# Mutations in an antibody Fv against IscX

The target was the Fe-S assembly protein IscX from Planctomycetota.

Target sequence: MTDTFHWLDVQRIAEELNDTHPDLDPLHVNFVDLKNMVMNLEGFEEQPGHPVNERILEAIQQHWIEERDG

Starting Fv (heavy chain H: and light chain L:, each numbered sequentially): VH: EVQLLESGGGLVQPGGSLRLSCAASGFTLIDFLMSWVRQAPGKGLEWVSSIIGTYGNTYYADSVKGRFTISRDNSKNTLYLQMNSLRAEDTAVYYCARTNLGDEDSSDGMDVWGQGTTVTVSS VL: QAVLTQPASLSASPGASASLTCTLRSGFNVGSRAIYWYQQKPGSPPQYLLRYGSDSSKQQGSGVPSRFSGSKDASANAGILLISGLQSEDEADYYCMIDQNLRDVFGGGTKLTVL

Modelled complex:
Amino acid sequence: MTDTFHWLDVQRIAEELNDTHPDLDPLHVNFVDLKNMVMNLEGFEEQPGHPVNERILEAIQQHWIEERDG
Amino acid sequence: EVQLLESGGGLVQPGGSLRLSCAASGFTLIDFLMSWVRQAPGKGLEWVSSIIGTYGNTYYADSVKGRFTISRDNSKNTLYLQMNSLRAEDTAVYYCARTNLGDEDSSDGMDVWGQGTTVTVSS
Amino acid sequence: QAVLTQPASLSASPGASASLTCTLRSGFNVGSRAIYWYQQKPGSPPQYLLRYGSDSSKQQGSGVPSRFSGSKDASANAGILLISGLQSEDEADYYCMIDQNLRDVFGGGTKLTVL
């Protein structure tokens, strides 16, 4: 099956960001840029009617910080 | 109509186990952040656990980590809380709750709650 | 140290306003956090009232009267639930909540009495 993920898959998104942007500090990525980076990830598909909200972006950033530090 | 219905509460001895269920109707569980929140008699609300996303990422309060397991069965549209190694301080009404993180106009608070199911752990 | 501190009780007269506070612990900044508010009446589950992040980032729960509103007091590091035109049915417990990486944290609750 196709391995896709959506906005609610915050841990998977964080893992992909860490793998594709190893030189970026997650704390220095603003939410506009973060949203665009996620939407460009291979395998990412936005669910109809489920655009991102700020609470999800905050969670992605925090999970990405944790992935960097772990 | 959007509804949540908890079941599975009861009287149990310390060290025992219970599995709580939360049947959802009117929406699909996998599209929401689903949570368990408990309230001890005469006390405030305490978040217990949540599950989110396609792969079921889970989160636990420190007080229950390692003892409780949140899960869901998408074919039954039902949320579960497996509670092991129960202690007297786990005595509470257990609520399930839904959070919509879908868009910027959504509540993104816990906008649907069940009626609760009571767990009593007697020493 | 509790992350969110609410006074245990508050009394106000019908028709008056009540200002319920939710103070964040040192190390948290109210300016960077959305504050969620819930009402709970005896024998019932909580009900979502509203979220307040800023005037441009707020949301009222479905069916919640506009006399319920949120704000913040930055100098006190606190979120505020304002209930204007108090009615007897507003007598309830009120909880604030913040999200911390999809781990929710509730305040201890305030019992509002309308006398």
């Amino acid at each position: 099956m196709t391995d896709t993920f959506h906005w609610l898959d915050v841990q998977r998104i964080a893992e992909e960001l860490n793998d594709t942007h190893p030189d970026l500090d997650p704390l220095h990525v603003n939410f506009v840029d973060l949203k665009n980076m996620v939407m460009n990830l291979e395998g990412f598909e936005e669910q109809p009617g489920h655009p991102v909200n700020e609470r999800i972006l905050e969670a992605i950033q925090q999970h990405w910080i944790e992935e960097r530090d772990g | 109509e959007v509804q949540l219905l908890e079941s599975g509460g009861g009287l149990v001895q310390p060290g025992g186990s219970l599995r709580l269920s939360c049947a959802a109707s009117g929406f699909t569980l996998i599209d929401f952040l689903m949570s368990w929140v408990r309230q001890a008699p005469g006390k405030g609300l305490e978040w217990v656990s949540s599950i989110i996303g396609t792969y079921g990422n889970t989160y636990y309060a420190d007080s229950v980590k390692g003892r409780f397991t949140i899960s869901r069965d998408n074919s039954k549209n039902t949320l579960y809380l497996q509670m092991n190694s129960l202690r007297a301080e786990d005595t509470a009404v257990y609520y399930c709750a839904r959070t919509n993180l879908g868009d910027e106009d959504s509540s993104d608070g816990m906008d649907v709650w069940g009626q609760g199911t009571t767990v009593t752990v007697s020493s | 140290q509790a992350v969110l501190t609410q006074p245990a009780s508050l009394s106000a007269s019908p028709g008056a306003s009540a200002s319920l506070t939710c103070t964040l612990r040192s190390g948290f900044n109210v300016g960077s956090r959305a504050i969620y508010w819930y009402q709970q009446k005896p024998g019932s589950p909580p009900q979502y009232l509203l979220r307040y992040g800023s005037d441009s980032s707020k949301q009222q729960g479905s069916g919640v009267p506009s006399r319920f509103s949120g704000s913040k007091d930055a100098s006190a590091n606190a979120g505020i639930l304002l209930i204007s035109g108090l009615q007897s049915e507003d007598e309830a417990d009120y909880y604030c909540m913040i999200d911390q990486n999809l781990r929710d944290v509730f305040g201890g609750g305030t019992k509002l009495t309308v006398l």

All structures and outcomes here were predicted by computer, and none was tested in the laboratory.

1. The first mutant changed H:asparagine 100 to tyrosine in CDR-H3, where the asparagine had made no lasting contact with the target. The mutation was computed to be favorable and became part of the running best. H:Tyr100 hydrogen-bonded to the backbone of target Gly49 and rested against His50. Two hydrogen bonds disappeared, from the H:Leu101 backbone to target Asn53 and from L:Asn101 to target His63. The longer side chain probably outweighed these losses by reaching a loop that asparagine could not.

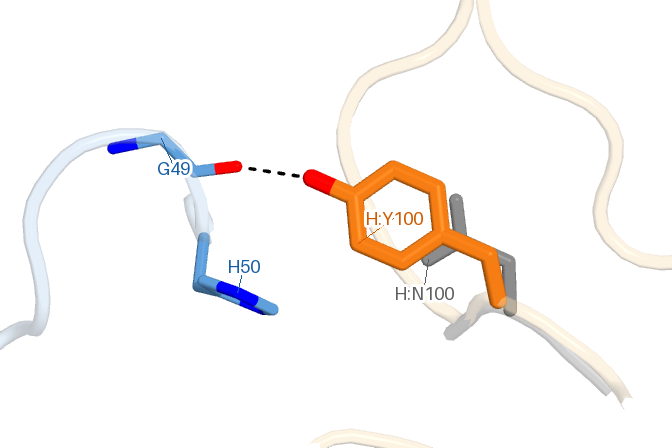
H:asparagine 100 (gray) to tyrosine (orange), with target Gly49 and His50 (blue). These views use one predicted model apiece and draw its polar contacts as dashes; the text goes by what most predictions agree on, which may be fewer bonds.

2. In CDR-L3, L:aspartate 104 to tyrosine replaced a residue that formed a salt bridge with target Arg55. This was expected to hurt badly, and the aspartate was kept. The tyrosine still hydrogen-bonded to Arg55, but a neutral hydroxyl was probably a poor substitute for a negative charge. Elsewhere, H:Tyr55 and H:Tyr100 lost their packing against target Arg12 and His50, respectively, while H:Asp31 gained a hydrogen bond to that histidine.

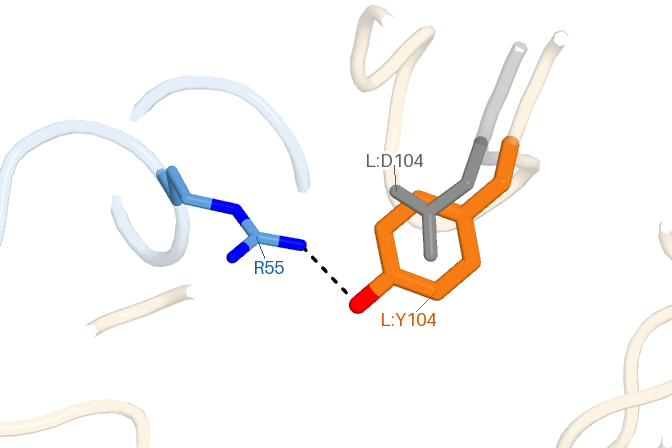
L:aspartate 104 to tyrosine, with target Arg55.

3. The mutation H:threonine 54 to serine fell in CDR-H2. The threonine hydrogen-bonded to target His6 and Asp9 through its side chain, and to Asp9 again through its backbone. The change was computed to be about neutral and was not adopted. Serine kept only the backbone bond. Its hydroxyl may have moved more freely without the neighboring methyl group, although the contacts did not explain why losing two bonds cost so little.

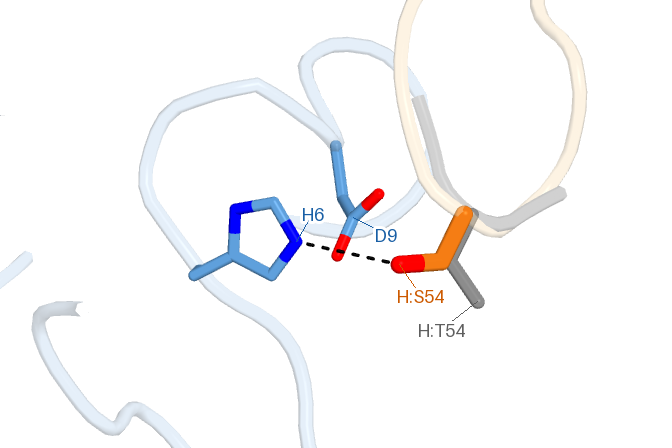
H:threonine 54 to serine, with target His6 and Asp9.

4. With H:tyrosine 100 to serine, a small side chain replaced the one that reached target Gly49 and His50. The result was computed to be strongly unfavorable, so tyrosine stayed. Serine had no persistent target contact, and new packing between H:Leu101 and target Leu8 did not compensate. Like the original asparagine, serine was polar but apparently too short to bridge the gap.

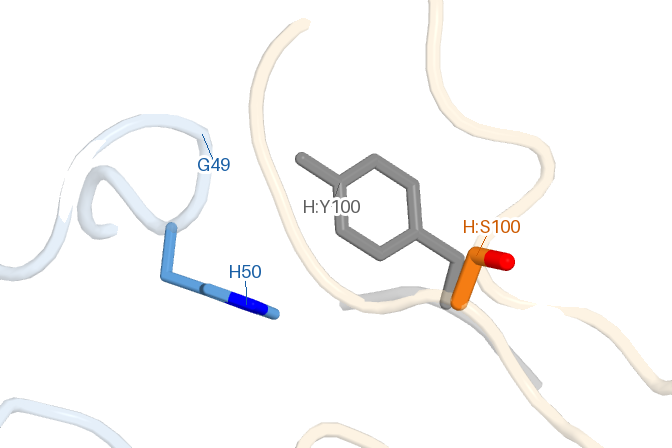
H:tyrosine 100 to serine, with target Gly49 and His50.

5. Further along CDR-H3, H:aspartate 108 to tryptophan altered a residue that lay against target Arg55 and hydrogen-bonded to it through the binder's backbone. It was expected to hurt, and the running best stood. Tryptophan only grazed Arg55. Packing was lost between H:Tyr100 and target His50 and between H:Leu101 and target Ile56, although H:Asp31 and L:Tyr36 gained hydrogen bonds to target His50 and Arg55, respectively. A small acidic residue likely suited the arginine's surroundings better than a bulky, uncharged ring.

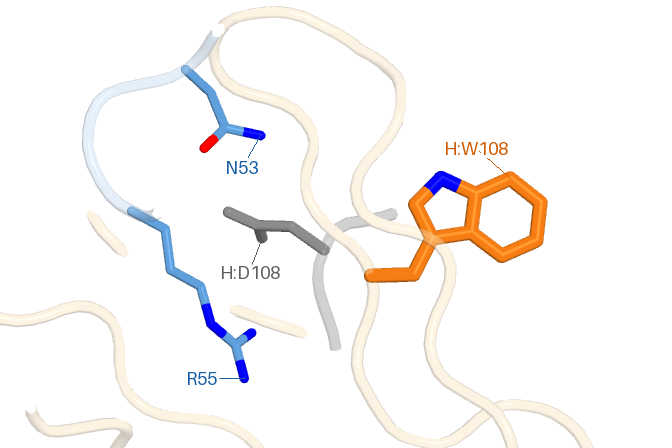
H:aspartate 108 to tryptophan, with target Asn53 and Arg55.

6. This mutant carried H:leucine 101 to tyrosine, at a CDR-H3 position nestled against target Asn53, Arg55 and Ile56. Computed to be highly unfavorable, it was set aside. The mutant could not be placed reliably on the target, so no new contacts could be assigned. One possibility was that the tyrosine hydroxyl found neither room nor a hydrogen-bonding partner at this site.

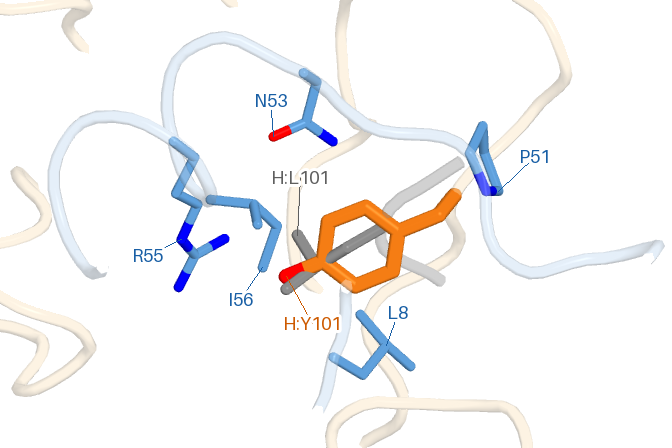
H:leucine 101 to tyrosine, with target Leu8, Pro51, Asn53, Arg55 and Ile56.

7. In CDR-L1, L:tyrosine 36 to leucine removed a ring that only brushed target Arg55. The mutation was expected to hurt and was not carried forward. Leucine made no consistent contact with the target, while L:Asn101 regained its hydrogen bond to target His63. These contacts did little to explain the outcome; the tyrosine may have supported the binder loops around Arg55.

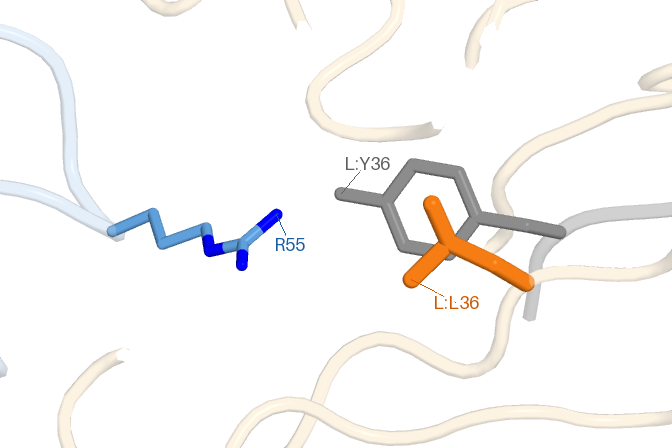
L:tyrosine 36 to leucine, with target Arg55.

8. The mutation H:isoleucine 52 to tyrosine enlarged a CDR-H2 side chain that sat against target Leu8. It was computed to be very unfavorable, and isoleucine remained. No dependable arrangement of the complex emerged for this mutant. The original pair formed a compact hydrophobic contact, which a longer, rigid ring with a polar tip may have crowded.

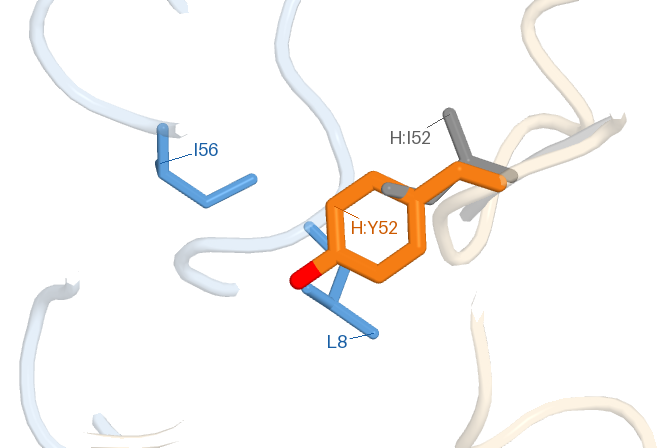
H:isoleucine 52 to tyrosine, overlaid on the earlier design's pose, with target Leu8 and Ile56.

9. In CDR-L3, L:asparagine 101 to threonine changed a residue whose only partner in the running best was target Gln62. This mutant was expected to help and took over as the running best. L:Thr101 kept the Gln62 contact and added packing against target Glu58 and Ala59. Its branched, methyl-bearing side chain probably fitted this face of the helix more closely than the amide had.

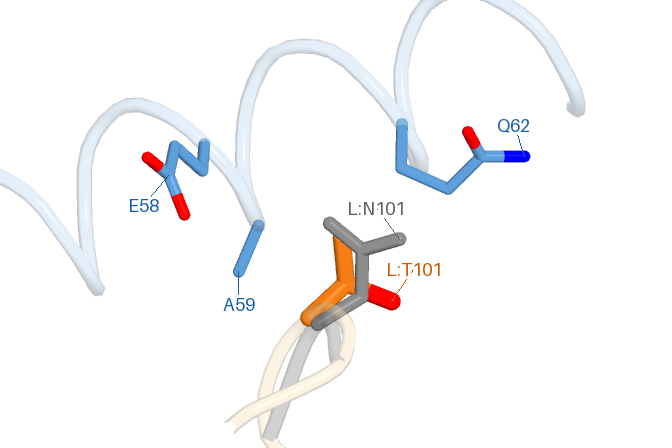
L:asparagine 101 to threonine, with target Glu58, Ala59 and Gln62.

10. The mutation H:threonine 54 to serine recurred, now alongside L:Thr101, with H:Thr54 still hydrogen-bonded to target His6 and Asp9. It was expected to make little difference, and threonine was retained. Once more, only the bond from the binder's backbone to Asp9 survived. The repeat suggested that the side-chain bonds contributed little overall, perhaps because water could satisfy the same groups.

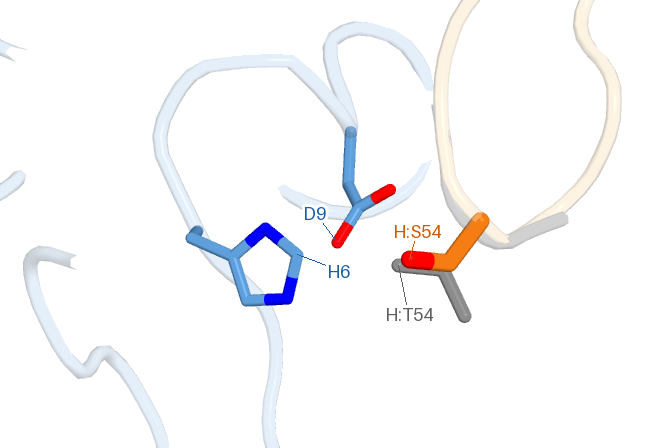
H:threonine 54 to serine, with target His6 and Asp9.

11. With H:leucine 101 to phenylalanine, an aromatic ring entered the position touching target Asn53, Arg55 and Ile56. The computed effect was roughly neutral, leaving leucine in place. Phenylalanine preserved all three contacts and also reached target Leu8, without a clear benefit. Since the site accepted this ring, the trouble with tyrosine in mutant 6 most likely came from its extra hydroxyl.

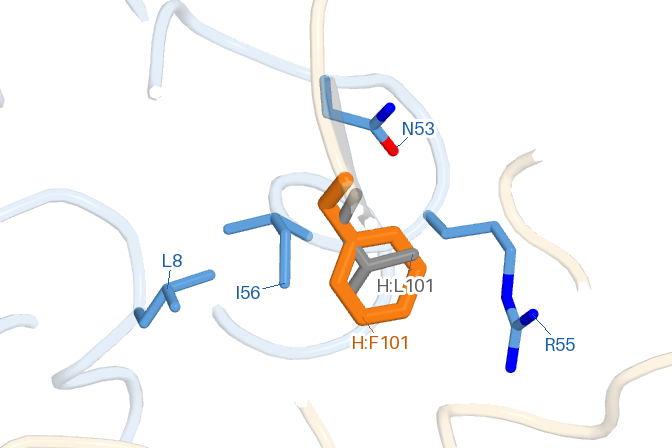
H:leucine 101 to phenylalanine, with target Leu8, Asn53, Arg55 and Ile56.

12. The next mutation was H:tyrosine 55 to asparagine in CDR-H2. The tyrosine lay against target Asp9 and Arg12 and hydrogen-bonded to Arg12 and the backbone of Thr4. Replacing it was expected to hurt severely, so the running best was unchanged. The mutant's position on the target was too uncertain to describe its contacts. Asparagine presumably lacked the reach and flat surface to engage all three residues at once.

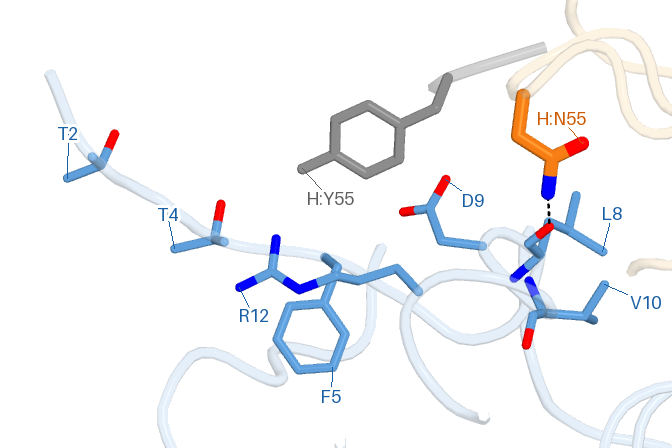
H:tyrosine 55 to asparagine, with target residues including Thr4, Asp9 and Arg12.

13. The mutation L:tyrosine 36 to aspartate put a negative charge where the ring had lightly touched target Arg55. It was computed to be strongly unfavorable and was dropped. Aspartate formed no salt bridge or other stable target contact. H:Leu101 lost its packing against target Asn53 and Ile56, and L:Arg51 came near the similarly charged target Arg55, though H:Asp31 gained a hydrogen bond to target His50. Together with mutant 7, this suggested that the tyrosine organized its neighbors in a way shorter side chains could not.

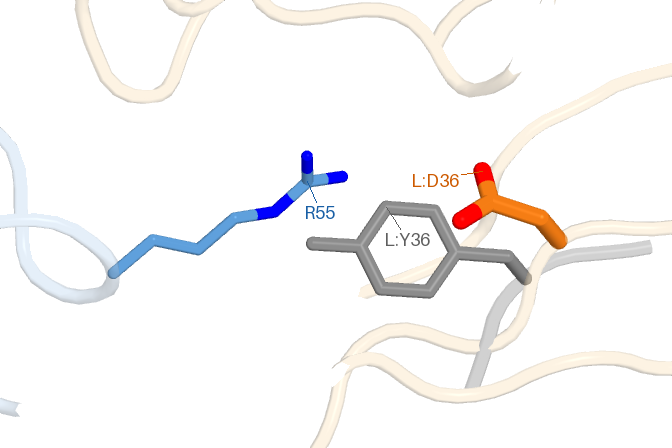
L:tyrosine 36 to aspartate, with target Arg55.

14. In CDR-H2, H:asparagine 57 to aspartate changed a residue that leaned on target Gln11 and hydrogen-bonded to its backbone. The mutation was computed to be favorable and joined the running best. H:Asp57 kept both contacts and added a hydrogen bond to the backbone of target Val10. These target residues began a helix, where exposed backbone NH groups and a partial positive charge probably suited a carboxylate better than an amide.

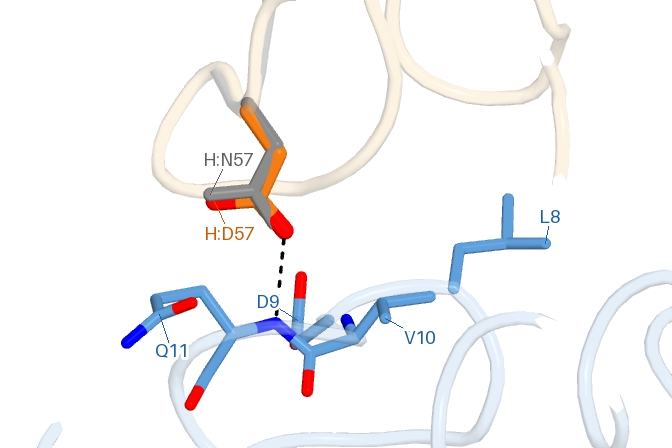
H:asparagine 57 to aspartate, with target Leu8, Asp9, Val10 and Gln11.

15. The mutation H:aspartate 57 to arginine reversed the charge of the side chain bonded to the backbone of target Val10 and Gln11. This was expected to hurt, and aspartate stayed. Arginine still touched Gln11 and hydrogen-bonded to its side chain, but both backbone bonds were gone, as was the contact between L:Thr101 and target Glu58. As a hydrogen-bond donor, arginine presumably could not replace an acceptor at the start of the helix.

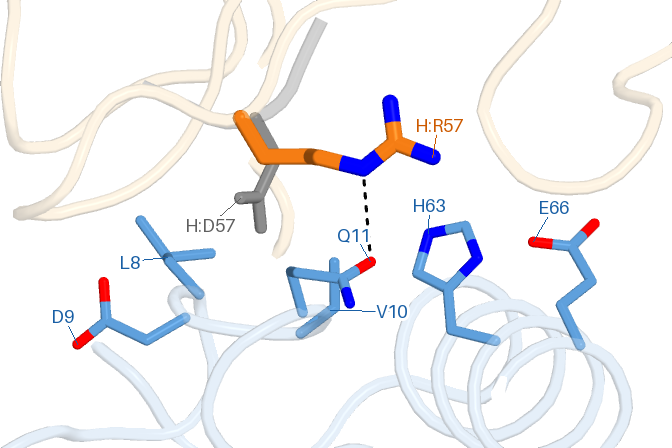
H:aspartate 57 to arginine, with target residues including Val10 and Gln11.

The best design overall was mutant 14, which combined H:asparagine 100 to tyrosine, L:asparagine 101 to threonine and H:asparagine 57 to aspartate. It was computed to be far more favorable than the starting Fv, and its interface was predicted with confidence.

Final sequence: VH: EVQLLESGGGLVQPGGSLRLSCAASGFTLIDFLMSWVRQAPGKGLEWVSSIIGTYGDTYYADSVKGRFTISRDNSKNTLYLQMNSLRAEDTAVYYCARTYLGDEDSSDGMDVWGQGTTVTVSS VL: QAVLTQPASLSASPGASASLTCTLRSGFNVGSRAIYWYQQKPGSPPQYLLRYGSDSSKQQGSGVPSRFSGSKDASANAGILLISGLQSEDEADYYCMIDQTLRDVFGGGTKLTVL

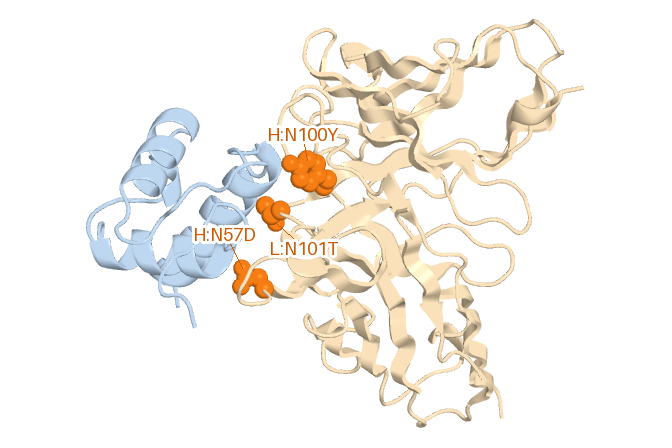
The final complex, with the target in pale blue, the binder in pale orange and the side chains that differ from the start as orange spheres.

Around target Arg55, the predictions favored well-placed acidic residues: L:Asp99 and L:Asp104 for salt bridges, and H:Asp108 for a backbone hydrogen bond to the arginine and a side-chain bond to target Asn53. Beside them, they favored nonpolar H:Leu101, with phenylalanine an acceptable alternative, and aromatic L:Tyr36 despite its slight contact. Along the same target helix, compact L:Thr101 covered Glu58, Ala59 and Gln62. L:Leu102 and H:Tyr59 also touched this helix but were never varied.

Near the target's N-terminus, the predictions favored aliphatic H:Ile52 against Leu8, the ring and hydroxyl of H:Tyr55 across Thr4, Asp9 and Arg12, and the carboxylate of H:Asp57 at the Val10 and Gln11 backbone. Serine served about as well as H:Thr54. At the target's Gly49 loop, they favored the reach of H:Tyr100, with H:Asp31 lying against target His50 in the final design.

The changes to avoid, by these predictions, were trading the aspartates around target Arg55 for aromatic rings, putting tyrosine in place of H:Ile52 or H:Leu101, shortening H:Tyr55, H:Tyr100 or L:Tyr36, and placing a positive charge at the start of the target's Val10 helix.